The target is a Zf-HC2 domain-containing protein from Burkholderiaceae.

Target sequence: MSGEMLTCREIHRLIVERLDRTLSTEEESYVAQHIATCAGCLVFCEQMAAIRKACEALKEGRVHWDDTK

Starting antibody Fv, numbered sequentially along each chain: VH: QVQLQQSGPRLVRPSQTLSLTCAISGDSSPGIIVILSWIRQSPSRGLEWLGRTPYSGSGLNDYAVSVKSRITVNPDTSRNQFTLQLNSVTPEDTALYYCARSDYDLREDTFGYFKYWGQGTLVTVSS VL: QSALTQPASVSGSPGQSITISCTGTSSAVSGSGFVNWYQQHPDKAPKVLLYEDSKRASGVSSRFSGSKSGNTASLTISGLQAEDQADYHCSSLGLNGQHVFGGGTKLTVL

Backbone model:
């Protein structure tokens, strides 16, 4: 188990899947460990959180579709 | 609880390296990712973020574009500290320097703000 | 100078409400989801008031609230009190991991 290494690609997949499901405690631990040592994955996690918040705002009507202008 | 205590010289000559240390004390919770930053403040530029590092990370840092060529931020978990090194300083680097800590919690989806601040160190760059 | 624009100063009387604006680019404000607000009294370090646009930090009075519309985030202080006299800073975490601060706003309570 401790010898199992998740790649950046696998961690990115988990970060994306967090948009649609709850990760298990084990999956959350792998993500947390990886982003503590990888700035690229940390930034990716921040990017996905920003997307999730934008999606929540659309559902609640706080952002209008015609605000492209 | 969590406290950040800064140390380092208050006067640095132009072209030298500014070095500051921030000692971290207080609890750390399981599952929290600790991100450590340096921020400075001057009358002309206000607050300016300089860079960050994961506390338990190893050299995978983000730096502000304006200082990226001159800055290094290093954690030292064996001493519960992290450091700032800013090379080739000029009088434009005169500022009040703060260390700060952000706690990232994936379970609570909490990111990206400076929850704890050091007391500040006024550094003057002058001949 | 700053990528986030705040008014240099605002003033209000005790009991009134005031709002401080923070305007930036779409990537800095409307798209980031991470606009934060800090209060700074003279000779003190900043203290977080709001994070993630509108969430209150622990121990922060409900008189402080945040909102965001388009490229402008807003901090509103209701029931203004003398101890609210301070500098207020907005910040944003951009999509590239860059933190930026507004230029700061000095609030005077008259």

All structures and mutation effects described here are computed, not measured.

Heavy-chain R52, in CDR-H2, forms a salt bridge with target E46. What does R52D do?

Prediction: Predicted binding is greatly reduced, and the antibody cannot be placed reliably on the target. Aspartate probably replaces an attraction to E46 with repulsion between two acids. The starting sequence remains the working design.

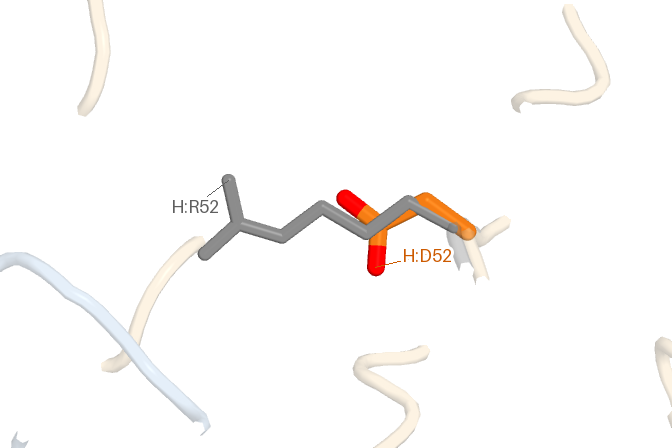
Heavy-chain R52D with the old binder laid onto the new pose, the old side chain gray and the new orange; target residues, blue elsewhere, are too distant to draw. Throughout, dashed lines are the polar contacts of just the one model drawn; only those that persist from model to model count as bonds in the text.

In CDR-H2, heavy-chain P54 rests against target A36, while S56 grazes target A36 and T37. How does P54Y+S56R fare?

Prediction: The pair reduces predicted binding and leaves the pose uncertain. Two large side chains may crowd the helix, or the loop may need proline's rigidity, but neither mutation can be blamed separately.

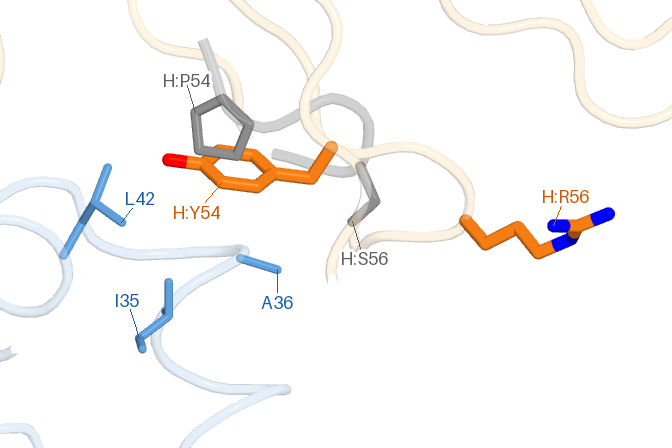
Heavy-chain P54Y+S56R with target I35, A36 and L42.

Light-chain G97, in CDR-L3, lies just within reach of target V43 and E46. What follows from G97W?

Prediction: Predicted binding is reduced, with no dependable pose to inspect. A site occupied by glycine may lack room for an indole ring.

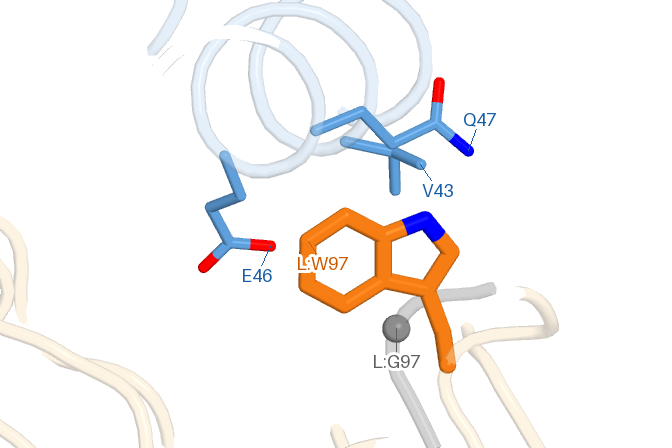
Light-chain G97W with target V43, E46 and Q47.

Heavy-chain R52 pairs with target E46. Heavy-chain L106, in CDR-H3, nestles against target V31, A32 and I35, and its backbone hydrogen-bonds to target R18. What happens with R52Q+L106H?

Prediction: This candidate has sharply reduced predicted binding and no well-defined placement. Glutamine cannot form the salt bridge, and histidine brings polarity to a nonpolar patch, so either or both may be responsible.

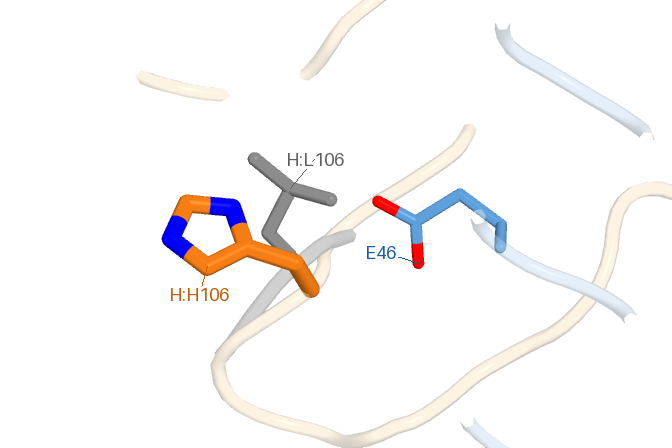
Heavy-chain L106H with target E46, the old binder laid onto the new pose.

What if that same leucine, lying against target V31, A32 and I35, is changed alone by heavy-chain L106Y?

Prediction: Predicted binding is reduced, and the new contacts are too uncertain to read. The patch plausibly suits a branched aliphatic side chain better than a long ring with a polar tip. The working design is still the starting sequence.

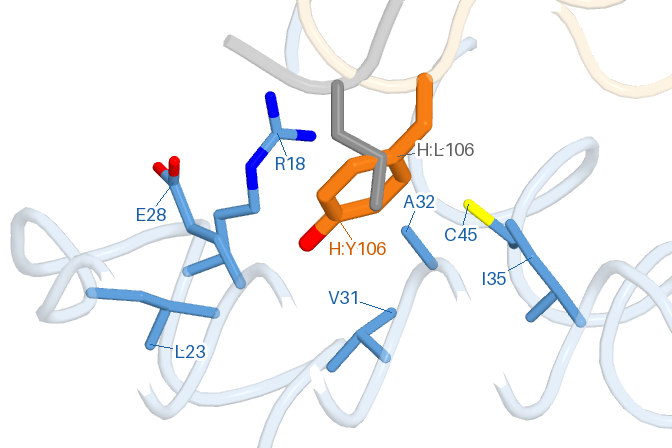
Heavy-chain L106Y with target residues including R18, V31, A32 and I35.

Heavy-chain I33, in CDR-H1, touches target A32, I35 and A36. What is the effect of shortening it with I33V?

Prediction: Predicted binding is improved, and I33V enters the working design. Valine keeps only the contact with A32, so added packing does not explain the gain. The smaller side chain may let the loop settle more comfortably against the helix.

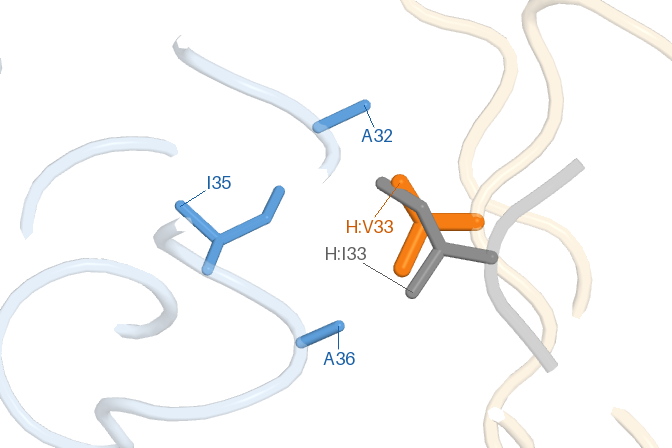
Heavy-chain I33V with target A32, I35 and A36.

Heavy-chain D109, in CDR-H3, forms salt bridges with target R18 and target R52. How does D109Q compare?

Prediction: The mutation reduces predicted binding. Glutamine only brushes target R18, A49 and R52. Its neutral amide can form hydrogen bonds, but is probably a poor substitute for a negative charge between two arginines.

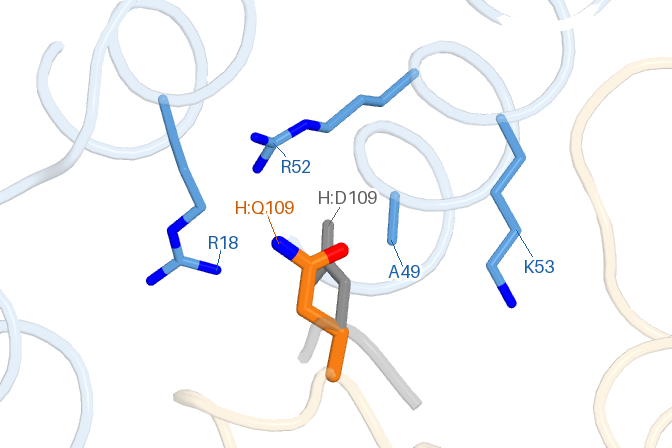
Heavy-chain D109Q with target R18, A49, R52 and K53.

Heavy-chain G31, in CDR-H1, has no consistent target contact, and heavy-chain L60, in CDR-H2, skims target T37. What does G31L+L60D do?

Prediction: Predicted binding is reduced, so the pair is set aside. L31 lightly touches target S29 and A32, D60 stays marginally in contact with T37, and heavy-chain V33 gains packing against target A36. These contacts do not account for the decline.

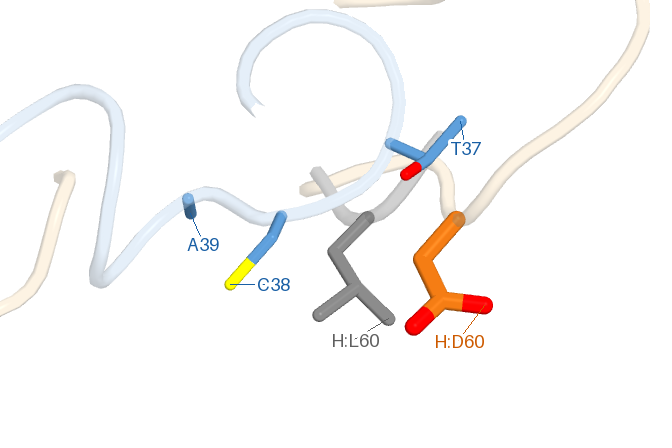
Heavy-chain L60D with target T37, C38 and A39.

In the working design, heavy-chain Y104 in CDR-H3 leans on target L42, while heavy-chain G31 has no steady partner. What comes of G31L+Y104F?

Prediction: Together they improve predicted binding, and both are carried forward. L31 meets target E28 and S29, and F104 lies against target C45 and E46. Elsewhere in the heavy chain, V33 packs against target A36, G57 makes a backbone hydrogen bond to that alanine, and F111 reaches target A50. Leucine may add useful surface, and the ring may sit better without its hydroxyl, though this comparison cannot divide the credit.

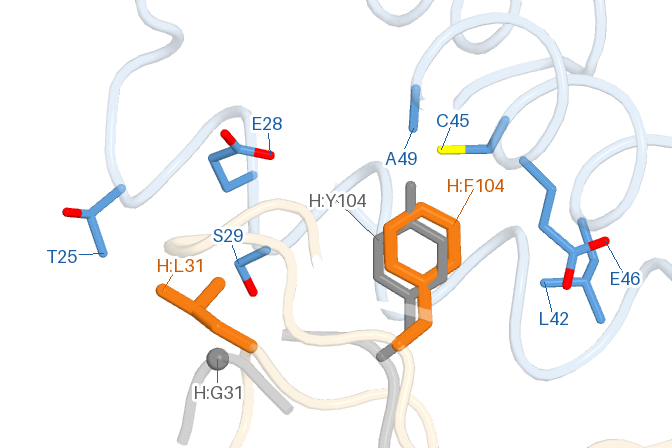
Heavy-chain G31L+Y104F with target residues including E28, S29, L42, C45 and E46.

Heavy-chain L60 now makes only glancing contact with target A39. What does L60D do in this setting?

Prediction: Predicted binding is improved, and L60D joins the working design. Aspartate touches A39 just as lightly, so the contacts offer no explanation, although a polar residue may suit the edge of the interface. This candidate differs from the earlier G31L+L60D candidate only by Y104F, which shows that phenylalanine is favored in this background.

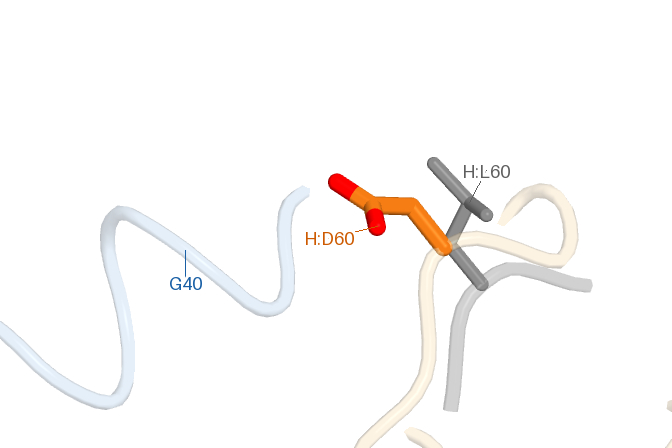
Heavy-chain L60D with target G40.

Heavy-chain F111, in CDR-H3, covers target E46, A49 and A50. How does F111H fare?

Prediction: Predicted binding is greatly reduced. Histidine retains E46 but loses both alanines, while heavy-chain F104 picks up target L42. The small alanine side chains probably leave a nonpolar stretch of helix that a phenyl ring covers better than a polar imidazole.

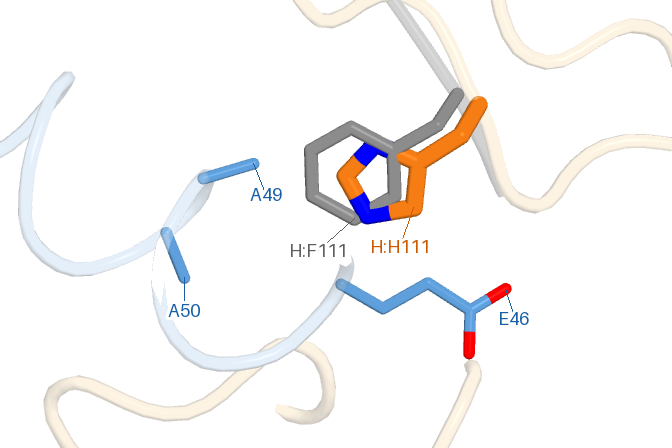
Heavy-chain F111H with target E46, A49 and A50.

Heavy-chain G57 shares a backbone hydrogen bond with target A36, and heavy-chain E108 grazes target K53. What happens with G57S+E108T?

Prediction: Predicted binding is essentially unchanged, and neither mutation is kept. S57 loses steady contact, while the T108 backbone hydrogen-bonds to K53. Heavy-chain S56 now bonds to A36 through its side chain instead of its backbone, and heavy-chain D60 replaces P54 against target A39. The gains and losses may cancel.

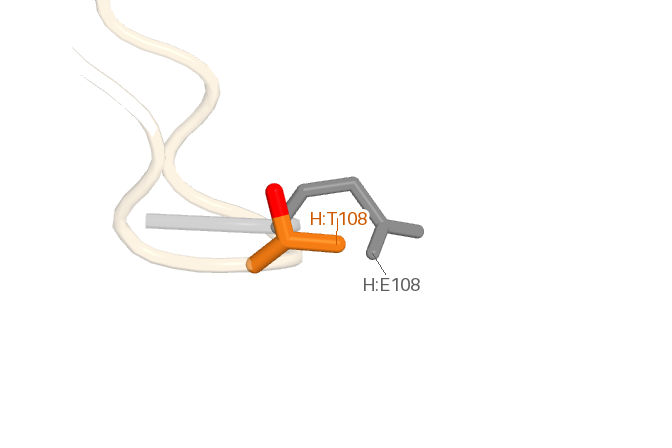
Heavy-chain E108T, with no target residue near enough to draw.

Heavy-chain P30, in CDR-H1, just reaches target A32. What is the effect of P30I?

Prediction: The mutation leaves predicted binding about the same and is not adopted. Isoleucine makes only faint contact with target S29 and A32, suggesting that this position is too peripheral to contribute much.

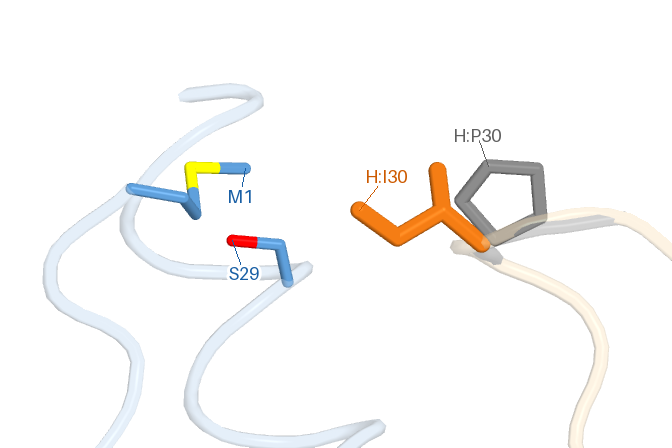
Heavy-chain P30I with target M1 and S29.

The backbone of heavy-chain S56 hydrogen-bonds to the backbone of target A36. What follows from S56G?

Prediction: Predicted binding is practically unchanged, and serine stays. Glycine preserves the bond, although heavy-chain R52 loses its packing against target L42. The change is probably tolerated because a backbone bond needs no side chain.

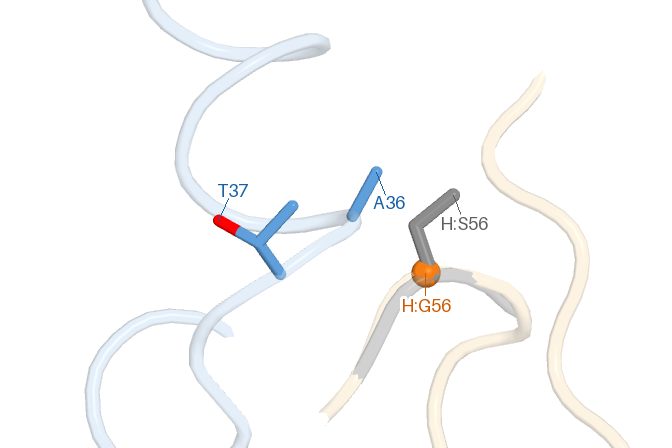
Heavy-chain S56G with target A36 and T37.

Besides bridging target R18 and R52, heavy-chain D109 now rests on target A49 and bonds through its backbone to target K53. What does D109H do?

Prediction: Predicted binding is severely reduced. Histidine lies against R18 and hydrogen-bonds to target R52, but both salt bridges disappear and the antibody shifts. Heavy-chain F104 and light-chain F34 find new contacts, while heavy-chain L31, V33 and R52 each lose one. As with D109Q, the likely cause is the missing negative charge, perhaps compounded here by the ring's bulk.

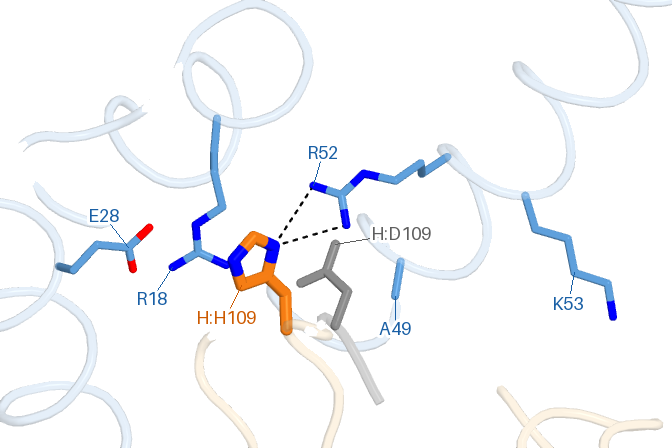
Heavy-chain D109H with target R18, E28, A49, R52 and K53.

Heavy-chain G57, in CDR-H2, meets target A36 backbone to backbone. How does G57L compare?

Prediction: This candidate shows reduced predicted binding. Leucine finds no steady target contact, and the neighboring contacts rearrange much as they do with G57S+E108T. That pair loses the same hydrogen bond without a net penalty, so either leucine's size troubles the loop more than serine's, or E108T compensates in the pair.

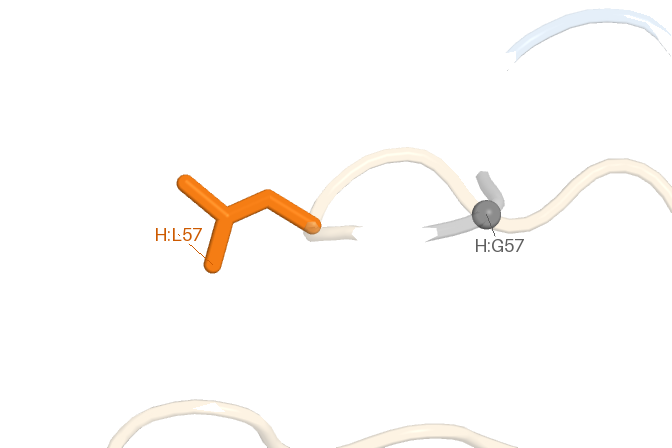
Heavy-chain G57L with the old binder laid onto the new pose and no target residue near enough to draw.

Light-chain N96, in CDR-L3, brushes target V43. What comes of N96E?

Prediction: Predicted binding is effectively unchanged, so the working design keeps asparagine. Glutamate only skims target V43 and Q47, and its charge appears to find no partner.

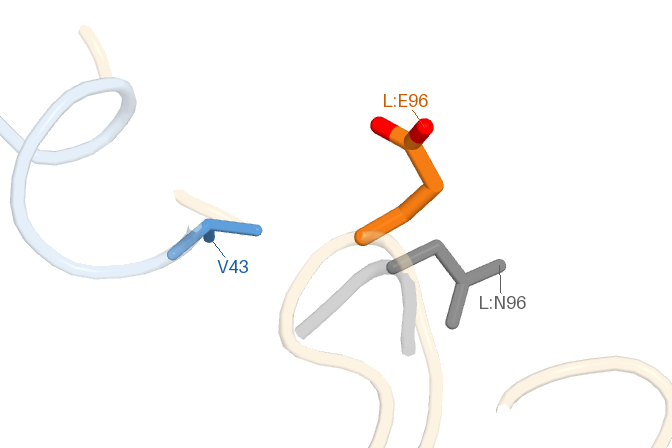
Light-chain N96E with target V43.

The best design overall carries heavy-chain G31L+I33V+L60D+Y104F. Its predicted binding is greatly improved over the start, and its interface is modelled with confidence.

Final sequence: VH: QVQLQQSGPRLVRPSQTLSLTCAISGDSSPLIVVILSWIRQSPSRGLEWLGRTPYSGSGDNDYAVSVKSRITVNPDTSRNQFTLQLNSVTPEDTALYYCARSDFDLREDTFGYFKYWGQGTLVTVSS VL: QSALTQPASVSGSPGQSITISCTGTSSAVSGSGFVNWYQQHPDKAPKVLLYEDSKRASGVSSRFSGSKSGNTASLTISGLQAEDQADYHCSSLGLNGQHVFGGGTKLTVL

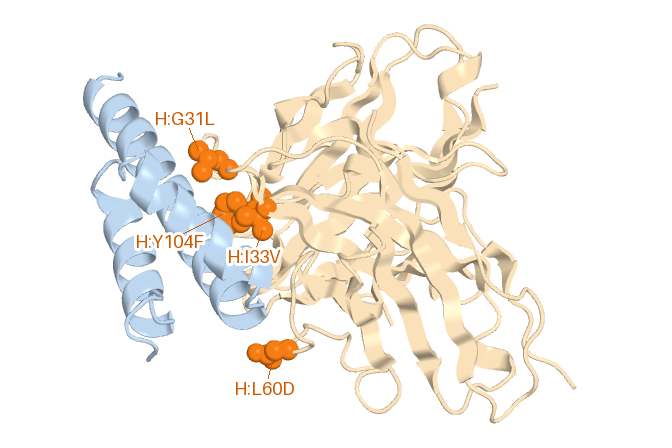
The final complex, with the target pale blue, the antibody pale orange and the side chains that differ from the start as orange spheres.

Against this target, the predictions favor complementary charges: an aspartate at heavy-chain 109 for target R18 and R52, and an arginine at heavy-chain 52 for target E46. Light-chain E52 also pairs with target K53 in the model, though no candidate tests it.

The target's helices favor closely fitted nonpolar side chains. In the heavy chain, these are F111 over target A49 and A50, L106 against target V31 and A32, phenylalanine instead of tyrosine at 104 beside target C45 and E46, and a compact valine at 33 facing target A32, I35 and A36. At the rim, aspartate is preferred to leucine at heavy-chain 60 once L31 and F104 are present, while the separate value of L31 is unknown. Heavy-chain 56 and 57 hold target A36 through their backbones and appear best kept small. Heavy-chain 30 and light-chain 96 tolerate the substitutions tried.

The predictions argue against removing or reversing the charges at heavy-chain 52 and 109, placing histidine at heavy-chain 111 or tyrosine at 106, and putting bulky side chains in place of heavy-chain G57 or light-chain G97.